The target is the nucleoid-associated protein F4048_01025 from Gammaproteobacteria: MKKINDLGDFLGQAQQMQAHMQQLQSEITKTEVVGESGAGLVRLTMNGAHEVLKVSVDPSLMNPEESEILEELIAAAANDAARRVEAAHQKKMSEMAGGLGGLGGLARKLSG

The binder is a nanobody of 114 residues, which starts as: QVQLQESGGGLVQAGGSLRLSCAASGSISGKDYVGWYRQAPGKQREFVAISKSPLLFQAGSVKGRFTISRDNAKNTVYLQMNSLEPEDTAVYYCNVQQKSQEYWGQGTQVTVSA

Computed backbone of the complex, before any changes:
């Protein structure tokens, strides 16, 4: 049986956790990374939702004779961007865990 | 962790040739990107050549004169430089990219006199 003061404490902490989770989700989605291949010959910008926002290709690769290496470099840049997004997610989750020590306990109680 | 050491630089007259070598401390496979970059004083580092077996690509300014190659059994990357011109004067850097990890050498000076 929870007392009325205990319920008010849980609701307040739950609201604070929800606001923090919404901010984390927004930060993750807004995060942009640049994946690269060929030390910058191809650069690919990706956000935390894994949307590709831009691809930049060195002009020297823009001819039919170089299509095969260009295709390889684009794939590599996309994979590099995806790995950078995952690293950024892991960093944000780690920072959240460190900053939410008290709220982490409440989250486990509510989600059971 | 791959360490790279370039060698073969030096002073050469215009029209001459040099062969740069880049020894890697770890294994290099055909799936790895290997490349050569150069930086002249006061300029940004610029692309020279890159390879992912069997594909090769050289910058337009050196196409037909420079050739990148590698010997994966010796973990060594090469740059054959022919018909050298004074504007080729720069520090040449070896680069190896294995997935998302990128390694650079210390560089070797190439100086082409008129």

Let's look at the site. On the target, a small loop at Gly38 and Ala39 offers backbone for hydrogen bonds. Nearby, Leu41, Leu61, Ile69, Leu73 and Ala76 form a mostly helical, hydrophobic patch, accompanied by charged residues such as Glu66, Glu68, Glu72, Asp80 and Arg83.

The nanobody meets this surface with all three CDR loops and part of its framework. Its residues are numbered sequentially, without an antibody numbering scheme. Every structure and outcome here is computed rather than measured, with each effect judged from a predicted interface. Each round is compared with the best design so far, which we'll call the working design.

## Round 1: Positions 99 and 100

We begin with K99Q+S100G in CDR3, and the modelled interaction stays about the same. The binder's Ser100 hydrogen-bonds to the target's Asp80 and Arg83, whereas glycine only grazes them. Position 99 hardly reaches Arg83 as either lysine or glutamine. The serine's hydrogen bonds seem to add little here, although the changes are only tested together. Neither is kept.

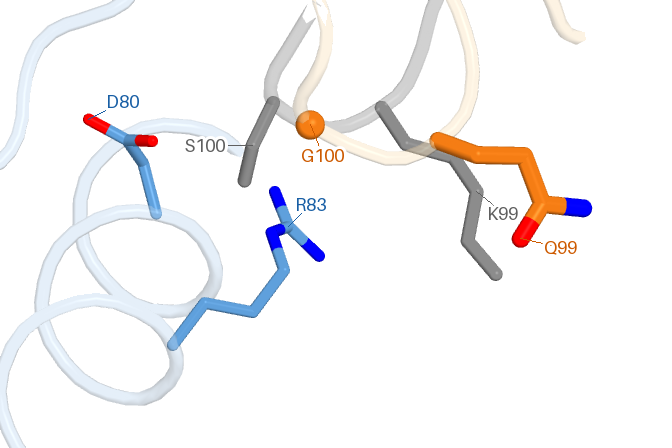
K99Q+S100G beside the target's Asp80 and Arg83, with old side chains in gray, new ones in orange and target residues in blue. The close-ups each come from a single predicted structure, whose polar contacts are dashed; some don't hold up in repeat predictions, and the text doesn't count them.

## Round 2: Position 50

With I50V in CDR2, the modelled interaction gets much weaker. The binder's Ile50 rests against the target's Leu41, and with valine the nanobody can no longer be placed reliably. Valine is just one carbon smaller, so a plausible reading is that this position needs isoleucine's reach to meet the hydrophobic patch.

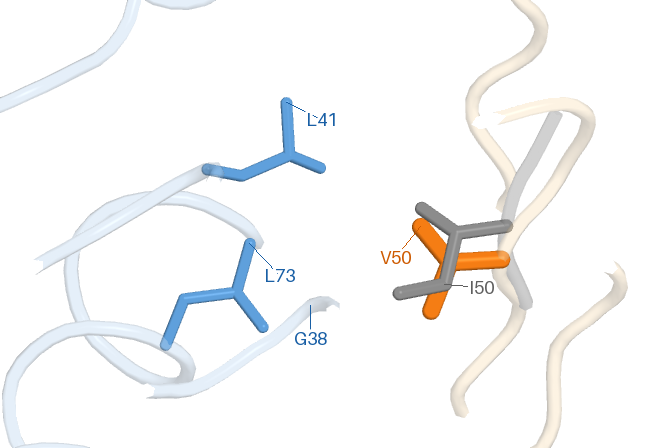
I50V with the target's Gly38, Leu41 and Leu73.

## Round 3: Position 57

F57R weakens the modelled interaction. Phe57, in CDR2, lies across the target's Ser60, Leu61, Glu66 and Ile69. The arginine variant has no dependable placement, so we can't read its contacts. A long, charged side chain may be hard to accommodate beside leucine and isoleucine, even with a glutamate nearby.

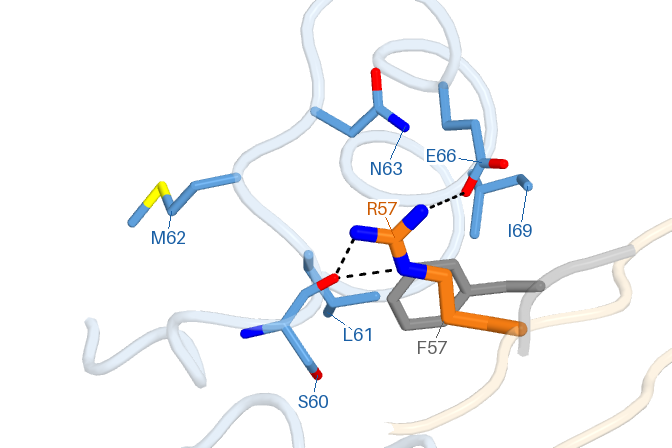
F57R among the target's Ser60, Leu61, Met62, Asn63, Glu66 and Ile69.

## Round 4: Position 55

Next comes L55F, which gives a weaker modelled interaction. The binder's Leu55 sits against Glu68 and Ile69 on a target helix. With phenylalanine, the arrangement of the complex becomes uncertain. Perhaps the larger, rigid ring fits that helical surface less well than leucine does.

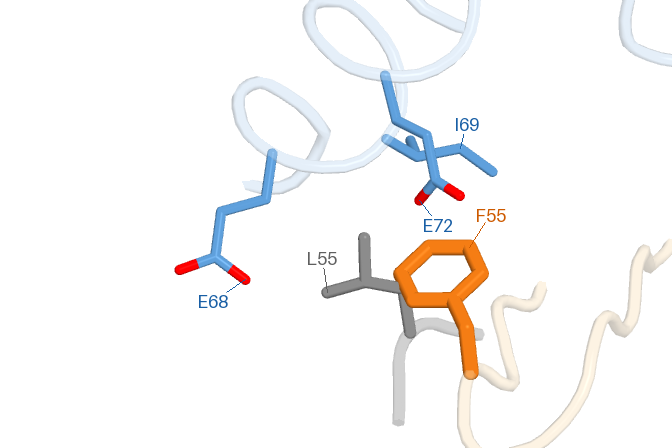
L55F beside the target's Glu68, Ile69 and Glu72.

## Round 5: Positions 57 and 100

Under F57N+S100Y, the modelled interaction gets weaker. A small polar amide replaces the ring that meets the target's Leu61 and Ile69, while a bulky ring replaces the serine bonded to its Asp80 and Arg83. No trustworthy structure emerges, and we can't assign the loss to either change alone.

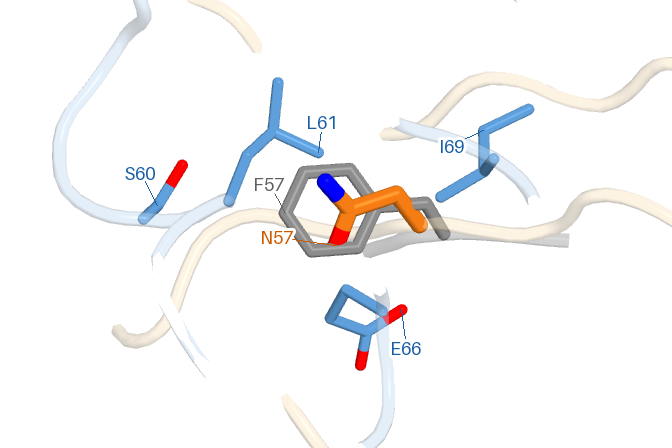
F57N, with the variant laid onto the earlier design's pose, near the target's Ser60, Leu61, Glu66 and Ile69.

## Round 6: Position 55

L55H leaves the modelled interaction weaker. Leucine offers a purely hydrocarbon surface to the target's Glu68 and Ile69, while histidine is flat and more polar. Either shape or polarity could be responsible, since the prediction doesn't settle on a position for this variant.

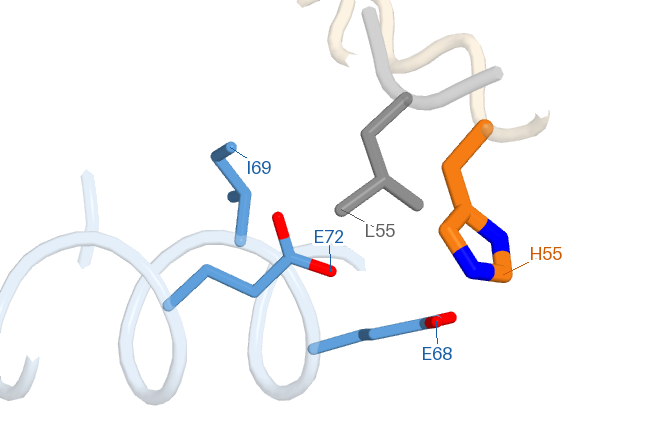
L55H with the target's Glu68, Ile69 and Glu72.

## Round 7: Position 52

The change is K52N, and the modelled interaction weakens. Lys52, in CDR2, lies along the target's Glu72 and forms a salt bridge with it. Asparagine is shorter and neutral, so it cannot supply that pairing. This is the likely cost, though the variant's own contacts are uncertain.

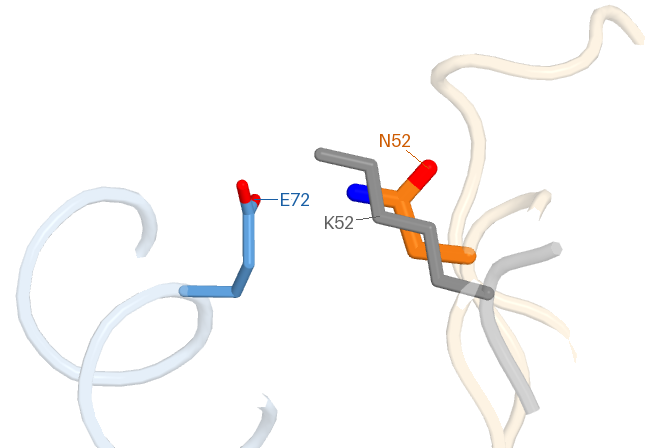
K52N next to the target's Glu72.

## Round 8: Position 55

L55I also makes the modelled interaction weaker. Isoleucine matches leucine in size and hydrophobicity but branches closer to the backbone, and the fit against the target's Glu68 and Ile69 is no longer predicted with confidence. Taken with phenylalanine and histidine, this suggests that leucine's particular shape matters. Our working design is still the starting sequence.

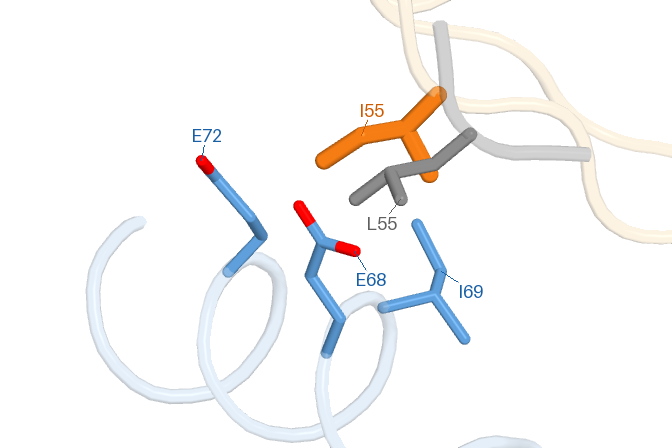
L55I alongside the target's Glu68, Ile69 and Glu72.

## Round 9: Positions 58 and 97

With Q58Y+Q97E, the modelled interaction gets stronger. In CDR3, Gln97 hydrogen-bonds to the backbone of the target's Gly38, and Glu97 reaches the backbone of Ala39 as well. Position 58 has no consistent contact before or after. Elsewhere, the binder's Ile50 eases away from the target's Leu41, and its Ser100 leans on Asp80 in place of Arg83.

A carboxylate is a good acceptor for backbone NH groups, which makes Glu97 an attractive explanation, but this round doesn't separate the changes. Both enter the working design.

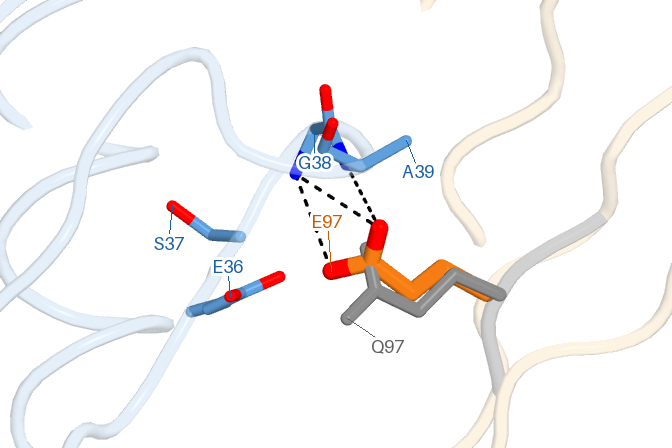
Q97E at the target's Glu36, Ser37, Gly38 and Ala39.

## Round 10: Position 50

I50V returns on the new working design, and the modelled interaction comes out weaker. Ile50 now only brushes the target's Gly38, Leu41 and Leu73, and valine retains just the light contact with Leu41. The binder's Leu55 gains contact with the target's Glu72, and its Lys63 gains a salt bridge to Glu65, but these don't compensate. In both backgrounds, the longer side chain appears to fill the space better.

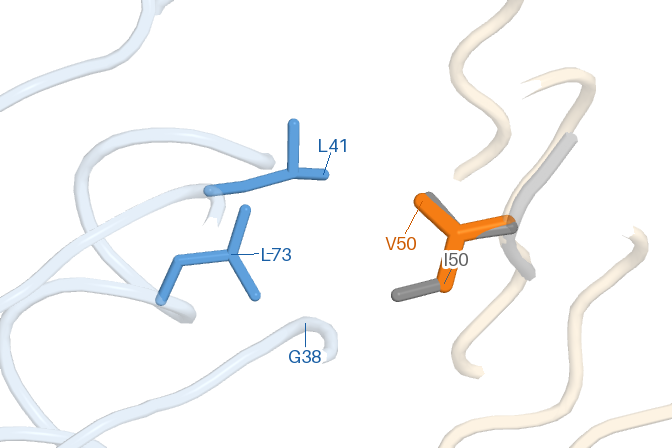
I50V near the target's Gly38, Leu41 and Leu73.

## Round 11: Position 56

After L56Y, the modelled interaction is essentially unchanged. Either side chain makes only glancing contact with the target's Glu66, so this CDR2 position probably lies at the margin of the interface. The binder's Ser100 settles back against the target's Arg83 without evident benefit. We keep Leu56.

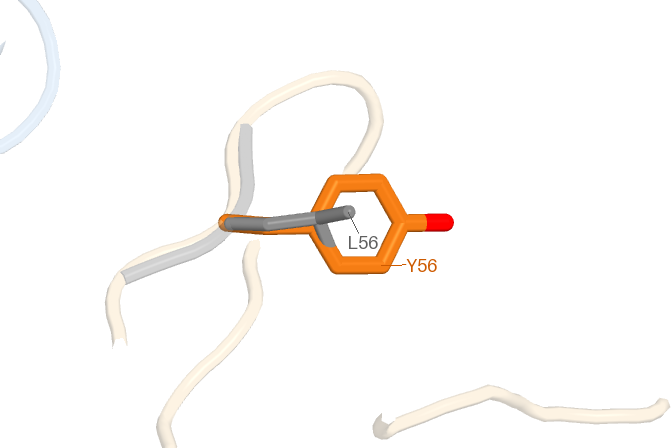
L56Y, with no target residue close enough to be drawn.

## Round 12: Position 97

E97T produces a weaker modelled interaction. Glu97 bonds to the target's backbone at Gly38 and Ala39, whereas the threonine variant can't be positioned with any assurance. Glutamine and glutamate both reach that loop, so threonine may simply be too short, and the lost charge may contribute too.

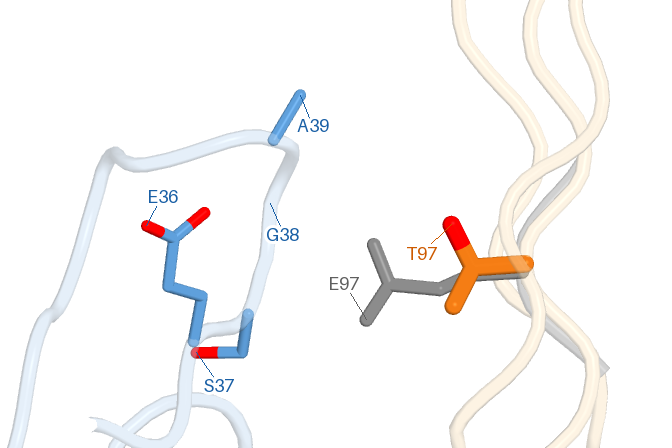
E97T beside the target's Glu36, Ser37, Gly38 and Ala39.

## Round 13: Positions 52 and 55

Together, K52L+L55R weaken the modelled interaction. Leu52 makes no lasting contact, and the salt bridge to the target's Glu72 passes to Arg55, which gives up leucine's packing against Glu68 and Ile69.

The whole nanobody shifts. Its Tyr33 loses hold of the target's Glu72, its Phe57 trades Ser60 for Glu68, its Phe47 reaches Leu61, and its Ser100 gains a backbone hydrogen bond with Arg84. Apparently, a salt bridge from another position can't stand in for the original arrangement.

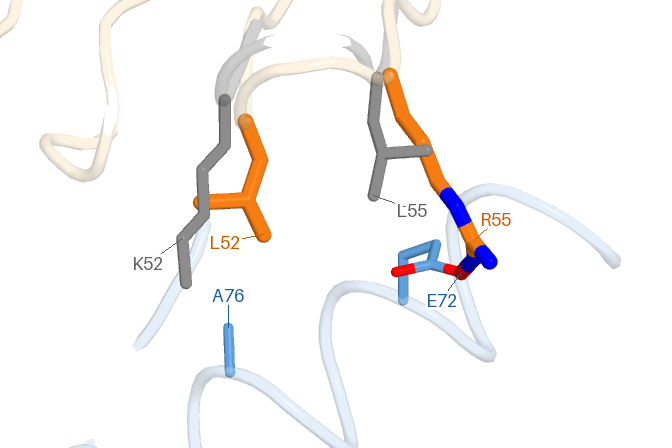
K52L+L55R, with the old binder laid onto the new pose, by the target's Glu72 and Ala76.

## Round 14: Position 33

Y33F, in CDR1, makes the modelled interaction much stronger. Tyr33 lies against the target's Glu72, Leu73 and Ala76 and hydrogen-bonds to the backbone of Glu72. Phenylalanine keeps that packing and drops the bond.

Why would that help? The contacts alone don't say. One possibility is that stripping water from the hydroxyl on this hydrophobic surface costs more than its hydrogen bond repays. Phe33 joins the working design.

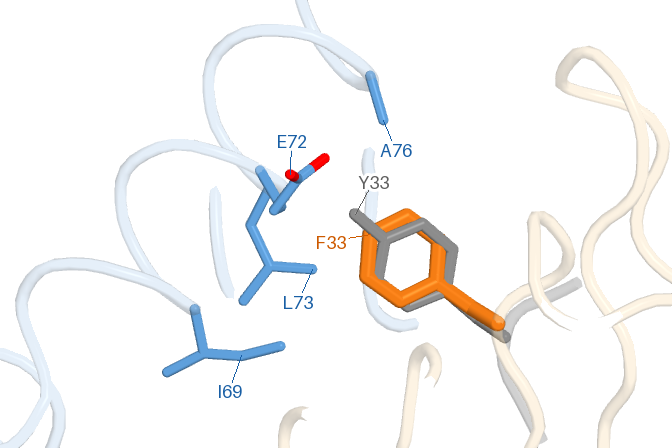
Y33F against the target's Ile69, Glu72, Leu73 and Ala76.

## Round 15: Position 57

Now F57G, and the modelled interaction strengthens. Phe57 covers the target's Ser60, Leu61, Glu66 and Ile69, while glycine only skims the last two. Other binder rings take over: framework Phe47 now meets Ser60 and Leu61, and Phe33 extends to Ile69. The binder's Ser100 meanwhile loses some contact with the target's Asp80.

Removing the side chain may let these rings settle closer, or glycine may free the loop's backbone. Arginine and asparagine would offer neither advantage to the same degree, though they were tried in an earlier background, and asparagine with a second change. Gly57 is carried forward.

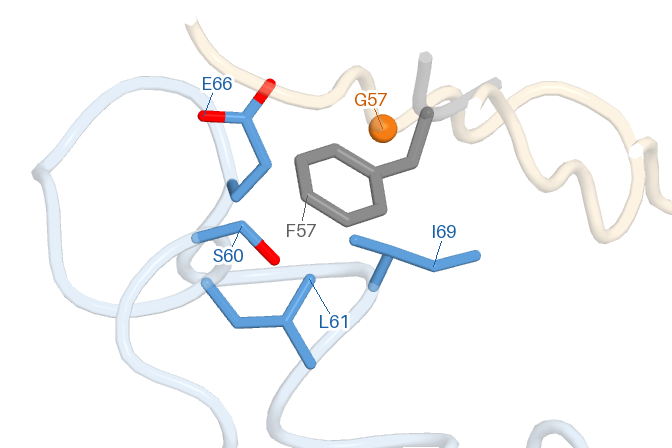
F57G with the target's Ser60, Leu61, Glu66 and Ile69.

## Round 16: Position 33

With F33K, the modelled interaction becomes far weaker. Phe33 spans the target's Ile69, Glu72, Leu73 and Ala76, but lysine holds on to Leu73 alone, and the binder's Glu97 loses its packing against the target's Ser37. Despite the acidic residues nearby, this spot seems to prefer a broad, nonpolar ring, which also fits phenylalanine's advantage over tyrosine.

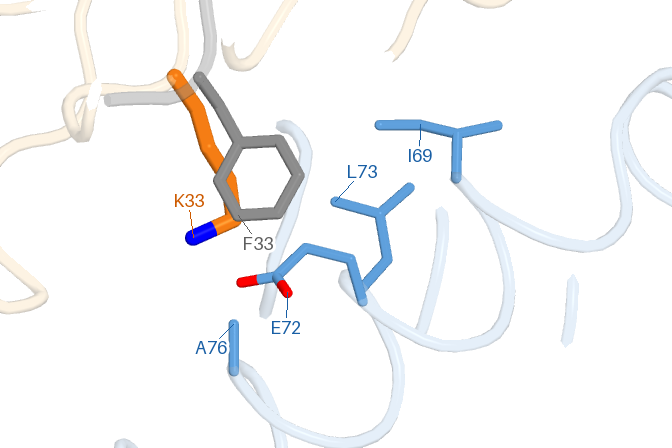
F33K among the target's Ile69, Glu72, Leu73 and Ala76.

## Round 17: Position 99

K99R makes no appreciable difference to the modelled interaction. The binder's Lys99 scarcely reaches the target's Arg83, and arginine puts its positive charge close to that like charge. We might expect repulsion, but any penalty appears small, perhaps because water screens it. Lys99 stays.

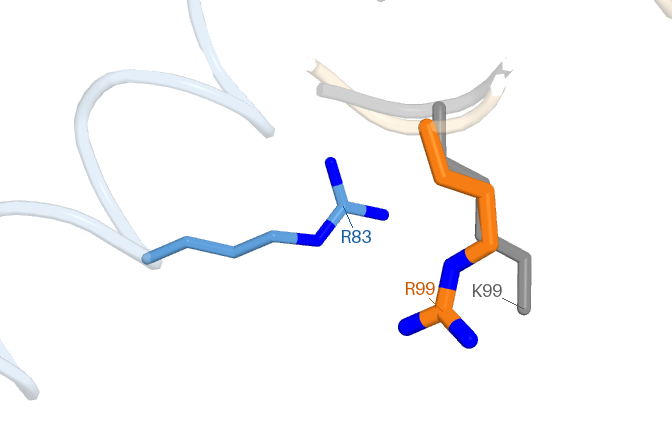
K99R near the target's Arg83.

## What this target wants

The best design overall carries Y33F+F57G+Q58Y+Q97E. Its modelled interaction is much stronger than that of the starting nanobody, and its interface is predicted with confidence.

Here is its sequence: QVQLQESGGGLVQAGGSLRLSCAASGSISGKDFVGWYRQAPGKQREFVAISKSPLLGYAGSVKGRFTISRDNAKNTVYLQMNSLEPEDTAVYYCNVEQKSQEYWGQGTQVTVSA

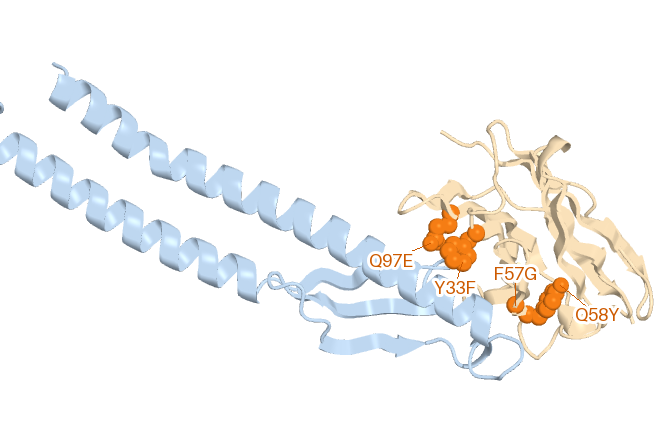
The whole final complex, with the target in pale blue, the binder in pale orange and the side chains changed by Y33F+F57G+Q58Y+Q97E as orange spheres.

On the target's hydrophobic patch, the predictions favor closely fitted nonpolar side chains: phenylalanine at binder position 33, isoleucine at 50 and leucine at 55. Framework Phe47, never varied here, joins them, and in this setting glycine is preferred to a ring at 57.

At the target's Gly38 and Ala39 loop, they favor a long hydrogen-bond acceptor such as the binder's Glu97, with its Tyr37, Glu102 and Trp104 also in contact. Among the acidic residues, they favor the binder's Lys52 paired with the target's Glu72. The binder's Lys63 pairs with the target's Glu65 and Glu66, and its Tyr58 makes a backbone hydrogen bond with Glu66, though neither is tested alone. Binder positions 56, 99 and 100 look more forgiving, at least of tyrosine at 56, glutamine or arginine at 99, and glycine at 100.

The predictions argue against a hydroxyl or a positive charge at binder position 33, shorter side chains at 50 or 97, removing the charge at 52, reshaping Leu55, and arginine at 57.